# Tuning a minibinder against an Actinomycetes hydrolase

The target, an alpha/beta hydrolase family protein from Actinomycetes: MTTLFVHGADGYEDDQSMVAVLRGRDRVRMPAMPTDMRHAAWAMVVADHLVDDVTAVVGHSFGGSTLLRMAAEGMLGGRRVIALAAPDWGPDGWDVADYALPERVPDDVGARVALHHCLDDTEVPPEHLDLLASRLPGAAVTRHPSGGHQLEGPAIEAVADTLR

The starting design, an 85-residue minibinder: SRILRYLRQQRDEVYNGGMNDIAAVVLVGKLNYVKHKPKYKGSKELSDLVDDLKEAAKIFRKDGDTEPLKEAIEDLIEWFEEAEQ

Predicted complex (target, then binder):
């Protein structure tokens, strides 16, 4: 079985170390995302890689935003969705309405979602996790004491352990 | 440096009419992260420049006016060029 990893904005190189940790647990593919950050552009690349052996999708930062929106749109099927350090795009978060999740995502979608955030993240403040969780009833929520925006150390190891 | 390369790319996007709301918000987030790195922590000048970037991004998103954003990005480029000498 394969995990599809969606890197953050301008993050293909920066996310290689996270992918290396995940590859200790599962087969992981990380396609390069376009510089065009419109949802349709990123979602199209993700959708092109959703082949039958992909059972989990993991997104870091903006890659997490892409996957959460695709999940809410019904584009991911029954796959597990893991969002790492993802921003909330609603009015109390980063406030770009076109990227905001609905106030309440259906419970059966949220039940397939796991949200991870480090409390010391300075790129996406950890308050975004609370905002996302409020939209995703049933999602698993993990607050890591440290690891920063890249989930360095125990945080990314804990994520990797969930892929077994 | 990676931050200088990123800032120069974003400057080029603003000049070419390629900047949008998502990219502006991401730019602010990345610079907020950078100002907290140990190497730069405690710099009031950098913190003030990042605050200027935040305001410039707000103006761009509300009015479509790119001039404050160009200025804020160029000021940050200059600061990092000097800091890295």
């Amino acid at each position: 079985m394969t995990t599809l990893f969606v890197h953050g904005a301008d993050g293909y190189e920066d996310d290689q170390s996270m992918v290396a940790v995940l590859r200790g647990r599962d087969r992981v593919r990380m396609p390069a995302m376009p510089t065009d950050m419109r949802h349709a552009a990123w979602a199209m690349v993700v959708a092109d890689h959703l082949v039958d052996d992909v059972t989990a999708v993991v997104g870091h930062s903006f890659g997490g935003s892409t996957l959460l929106r695709m999940a809410a749109e019904g584009m991911l099927g029954g796959r597990r969705v893991i969002a790492l350090a993802a921003p909330d795009w609603g009015p109390d978060g980063w406030d770009v309405a076109d990227y905001a999740l609905p106030e309440r995502v259906p419970d059966d979608v949220g039940a397939r979602v796991a949200l991870h955030h480090c409390l010391d993240d300075t790129e996406v403040p950890p308050e975004h996790l609370d905002l996302l969780a409020s939209r995703l009833p049933g999602a698993a929520v993990t607050r890591h004491p440290s690891g920063g925006h890249q989930l360095e150390g125990p945080a990314i190891e804990a994520v990797a352990d969930t892929l077994r | 440096s990676r931050i200088l390369r990123y800032l120069r790319q974003q400057r080029d996007e603003v000049y070419n009419g390629g900047m949008n709301d998502i990219a502006a918000v991401v730019l602010v987030g990345k610079l907020n992260y950078v100002k907290h790195k140990p190497k730069y922590k405690g710099s009031k000048e950098l913190s003030d420049l990042v605050d200027d970037l935040k305001e410039a991004a707000k103006i761009f998103r509300k009015d479509g006016d790119t001039e404050p954003l160009k200025e804020a990005i160029e000021d940050l480029i200059e600061w990092f060029e000097e800091a890295e000498q």

The site was mostly loops. It combined a hydrophobic patch (target M37, F62, W89, W94 and Y99) with acidic residues such as D10, D14, D95 and E123. The binder's helix 2 supplied most of the contacts, with help from helices 1 and 3.

All structures and binding outcomes here came from computation, not experiment. Each round mutated the best design so far, called the parent, and was compared with it.

## Round 1: I22L

Binder I22, on helix 2, packed against target M37, F62, W89 and Y99. With leucine there, predicted binding was weaker, and the variant could not be docked with confidence. Leucine is the same size as isoleucine but branches farther from the backbone, so shape probably mattered.

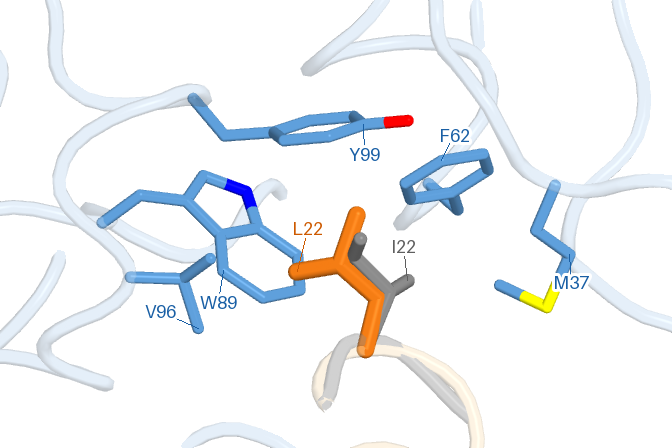
I22L overlaid on the parent's pose near target M37, F62, W89 and Y99, with the old side chain gray, the new one orange and target residues blue. Here and below, any dashes link polar atoms that lie close in one sampled model; the text follows the consensus of the predictions, so the two can differ.

## Round 2: I22V

The same isoleucine on the hydrophobic patch was shortened by one carbon. Predicted binding was about the same, and I22 stayed. Valine reached all four target partners, perhaps because it shares isoleucine's branch at the beta carbon.

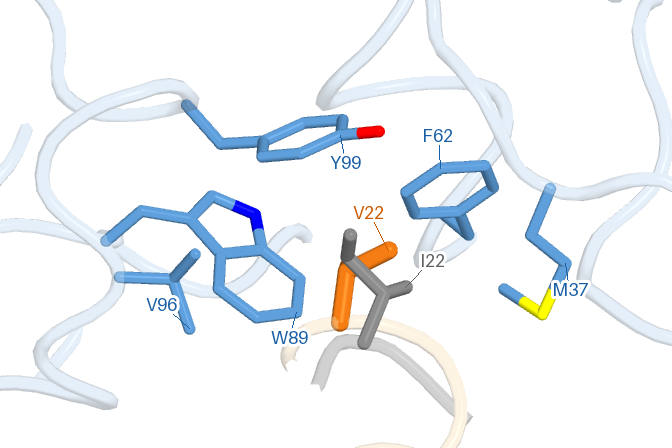
I22V beside target M37, F62, W89 and Y99.

## Round 3: G29S

Binder G29, on helix 2, only grazed target E123. Serine made predicted binding stronger, and this variant became the parent.

S29 packed against target W94 and hydrogen-bonded to the E123 backbone, while binder N32 lost its hydrogen bond to the target's T122 backbone. A small polar side chain seemed to put space that glycine had left empty to good use.

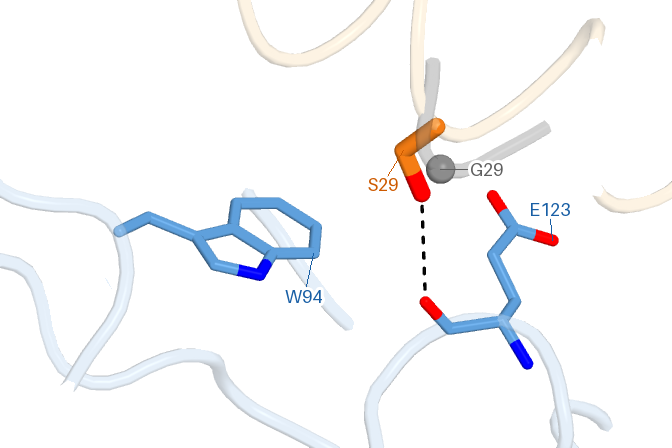
G29S with target W94 and E123.

## Round 4: N32S

Binder N32, farther along helix 2, now had no lasting contact with the target. Predicted binding was stronger with serine, so the mutation was carried forward.

S32 had no stable partner either, but contacts appeared elsewhere: binder I22 with target D98, binder H36 with target T122, and a hydrogen bond from binder R61 to the target's W94 backbone. The smaller residue may have let the binder settle differently.

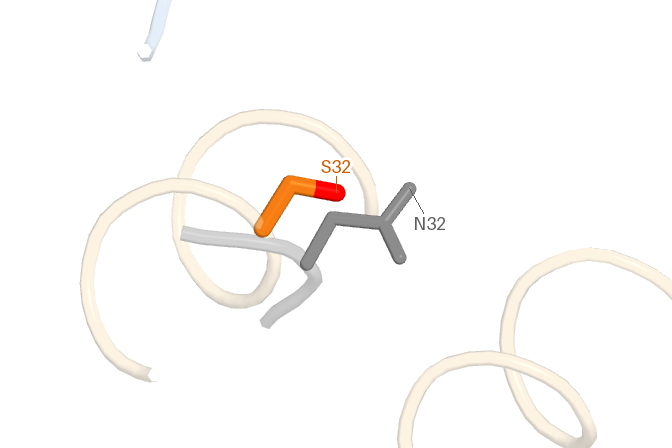
N32S, with no target residue near enough to draw.

## Round 5: V25F+R61V

Binder V25 on helix 2 rested against target W89 and W94, while R61 on helix 3 hydrogen-bonded to the backbone of target W94 and D95. Predicted binding became far weaker, and no reliable pose emerged.

Phenylalanine may have crowded the tryptophans, and valine's side chain cannot donate hydrogen bonds. Either change could have been responsible.

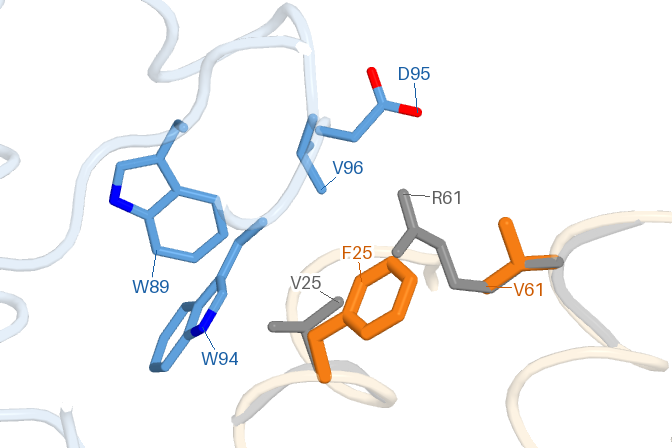
V25F+R61V overlaid on the parent's pose, near target W89, W94, D95 and V96.

## Round 6: Q9F+Y33G

Binder Q9 on helix 1 brushed target D10, and Y33 on helix 2 packed against target E123. The double mutant had far stronger predicted binding and took over as parent.

The contacts did not explain this: F9 had no consistent partner, and G33 only skimmed target T122 and E123. Removing a bulky ring may have eased the fit against that loop, but neither mutation was tested alone.

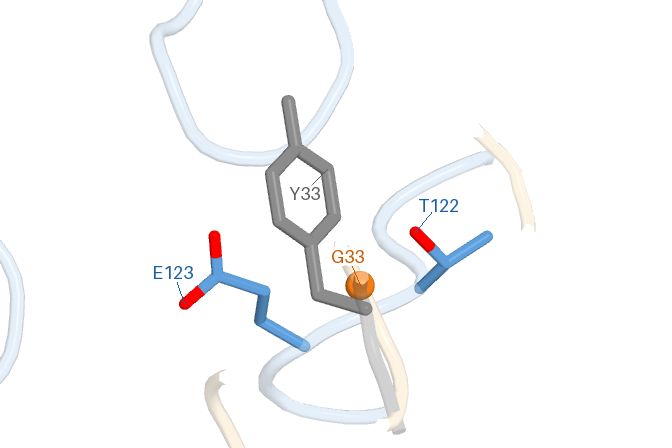
Y33G next to target T122 and E123.

## Round 7: R2L+D21E

Binder R2 on helix 1 formed a salt bridge with target D14, and D21 on helix 2 lightly touched target V96. Predicted binding hardly moved, so the parent stood.

L2 merely grazed D14, E21 brushed target D95 and V96, and binder V25 gained packing against V96. The salt bridge looked dispensable, although the second mutation could have masked a cost.

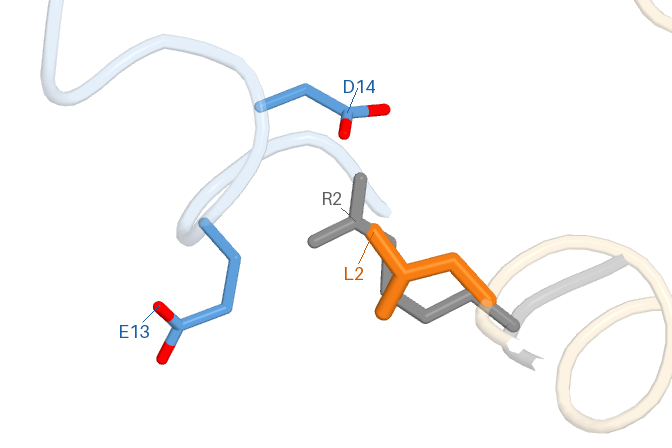
R2L near target E13 and D14.

## Round 8: R2E

This mutation reversed the charge of binder R2, the partner of target D14. Predicted binding was again essentially unchanged, and arginine was retained.

E2 sat near the like-charged target D10, but binder R5 formed a new salt bridge with D10, possibly compensating. Together with round 7, this suggested that position 2 was forgiving.

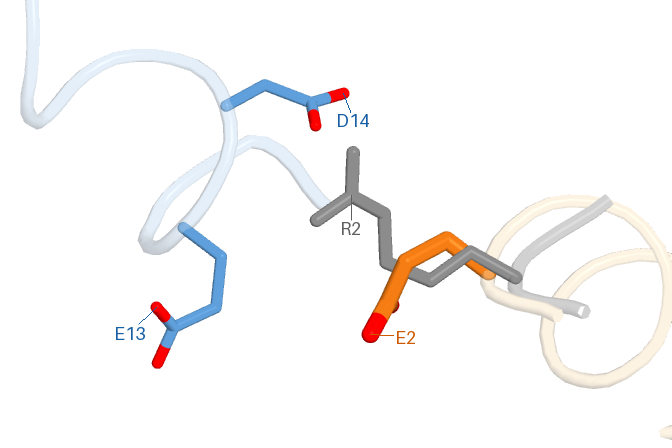
R2E near target E13 and D14.

## Round 9: I22K

Binder I22 now lay against target M37, F62, W89, D98 and Y99. Lysine made predicted binding far weaker and left the pose uncertain. Even with acidic D98 nearby, putting a charge into this largely nonpolar patch was probably costly.

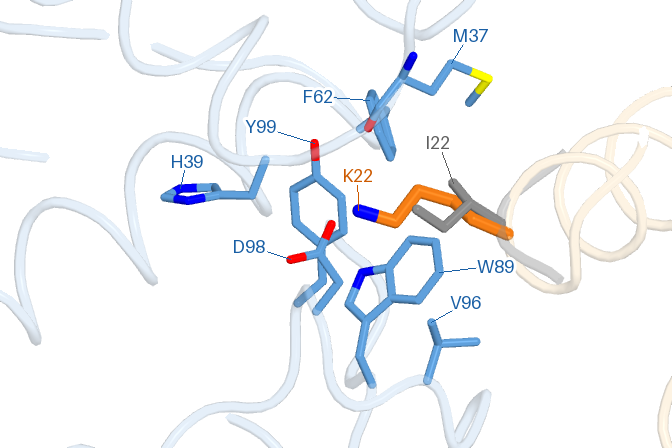
I22K overlaid on the parent's pose among target M37, F62, W89, D98 and Y99.

## Round 10: S29M+S32V

On helix 2, binder S29 packed against target W94 and hydrogen-bonded to the E123 backbone, while S32 had a glancing contact with target T122. The pair of mutations weakened predicted binding and was dropped.

M29 packed against W94 and E123 without the hydrogen bond, and V32 still only grazed T122. Binder V26 gained target A9, but binder I22 lost target W89. The missing bond and shifted packing were plausible causes, though the mutations' effects could not be separated.

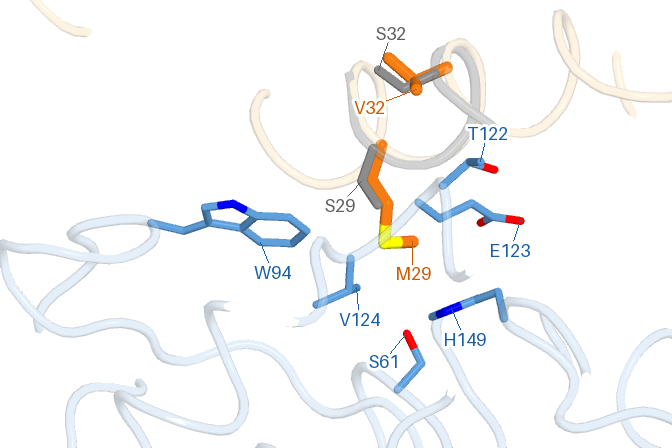
S29M+S32V near target W94, T122, E123 and V124.

## Round 11: V26Y+R61K

Binder V26 on helix 2 packed against target M37, and binder R61 hydrogen-bonded to the backbone of target W94 and D95. Predicted binding came out far weaker.

K61 preserved those hydrogen bonds. Y26 reached target A9, M37, S61, F62, P87, W89 and W94, hydrogen-bonding to S61 and the F62 backbone. Binder F9 gained target T35, while I22 lost target D98. The large ring may have disturbed the fit, but this round alone could not assign blame.

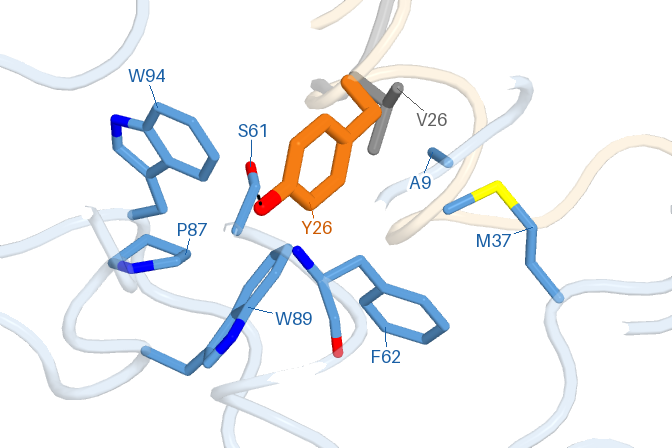
V26Y among target A9, M37, S61, F62, P87, W89 and W94.

## Round 12: P68E

Binder P68, on helix 4, made no persistent contact with the target. Glutamate left predicted binding about level and was not adopted.

E68 also lacked a partner, which likely explained the indifference. Binder R2 picked up a salt bridge and a backbone hydrogen bond with target D10, to no evident benefit.

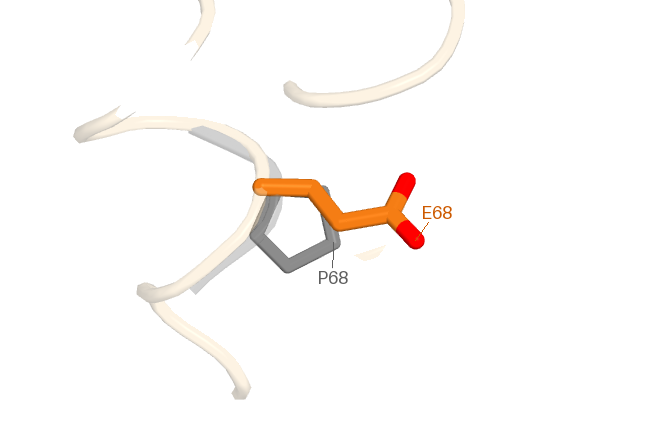
P68E, with no target residue close enough to show.

## Round 13: I22L+R61S

Binder I22 sat on the hydrophobic patch, and R61 held the backbone of target W94 and D95. Replacing both gave far weaker predicted binding, with no trustworthy pose.

Leucine had already hurt in an earlier parent, and serine was probably too short to replace arginine's hydrogen bonds. Because the parent had changed since round 1, the larger drop could not be pinned on R61S.

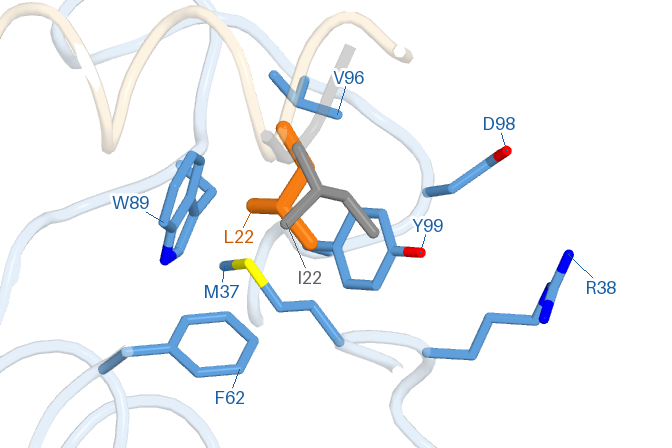
I22L with target M37, F62, W89, D98 and Y99.

## Round 14: V26Y

Binder V26, the neighbor of target M37, was now changed alone. Predicted binding was far weaker, so V26Y was enough to produce a loss like that in round 11.

Y26 again touched target A9, M37, F62, W89 and W94 and hydrogen-bonded to target S61 and the F62 backbone. Binder F9 gained target T35, and I22 traded target D98 for V96. The added contacts did not explain the loss; perhaps accommodating the ring strained the surrounding interface.

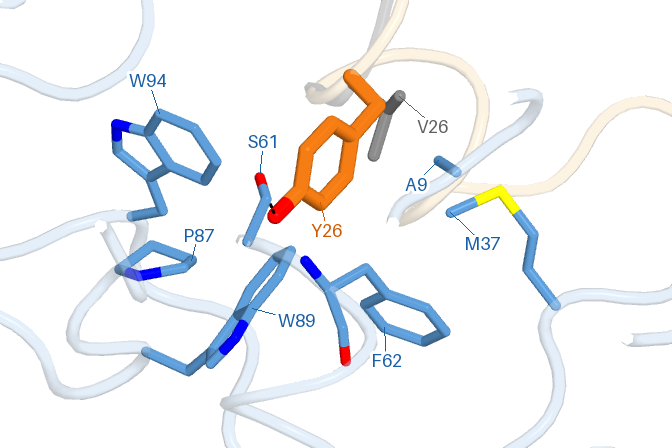
V26Y surrounded by target A9, M37, S61, F62, P87, W89 and W94.

## Round 15: I22S

Binder I22, touching target M37, F62, W89, D98 and Y99, became serine. Predicted binding weakened, and the parent was kept.

S22 retained only W89 and Y99, although binder V26 gained target F62 and binder F9 gained target T35. A small polar residue probably left the patch underfilled. Of the replacements tried here, only valine, also hydrophobic and beta-branched, had matched isoleucine.

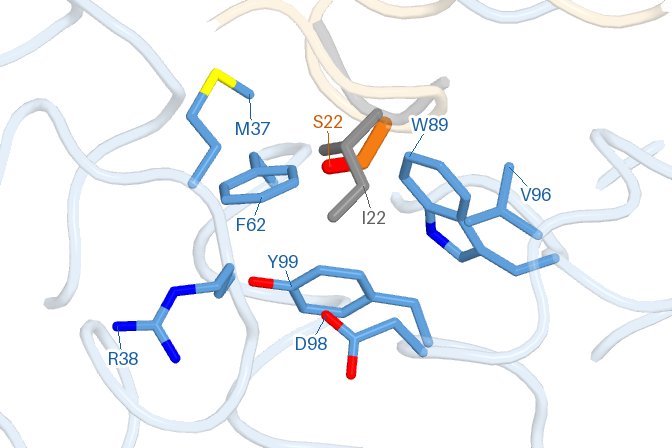
I22S near target M37, F62, W89, D98 and Y99.

## The final design

The best design came from round 6 and carried Q9F+G29S+N32S+Y33G. Its predicted binding was far stronger than the starting design's, and its modelled interface was confident.

The final sequence: SRILRYLRFQRDEVYNGGMNDIAAVVLVSKLSGVKHKPKYKGSKELSDLVDDLKEAAKIFRKDGDTEPLKEAIEDLIEWFEEAEQ

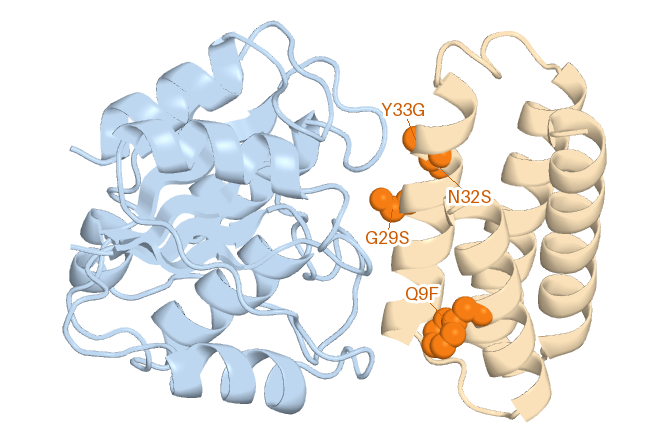
The final complex, with the target pale blue, the binder pale orange and side chains that differ from the start as orange spheres.

## What this target wants

The predictions favored compact side chains on helix 2. Binder position 22 did best with isoleucine or valine against target M37, F62, W89 and Y99; leucine, serine and lysine all fared worse. Binder V25 covered target W89 and W94, and V26 met target M37. Tyrosine at 26 was one to avoid despite its extra contacts, while phenylalanine at 25 was suspect but never tested alone.

Around that core, the predictions favored serine at binder position 29, which reached the target's E123 backbone, serine at 32, and F9 with G33 as a pair. Binder K30 and R61 hydrogen-bonded to the target backbone at A9 and at W94 and D95, respectively. A long hydrogen-bond donor at 61 looked prudent, though no mutation isolated its role. Binder Y6 and H36 packed against target D10 and T122 but went untested, and positions 2 and 68 tolerated change. Overall, the predictions rewarded a good fit more than additional contacts.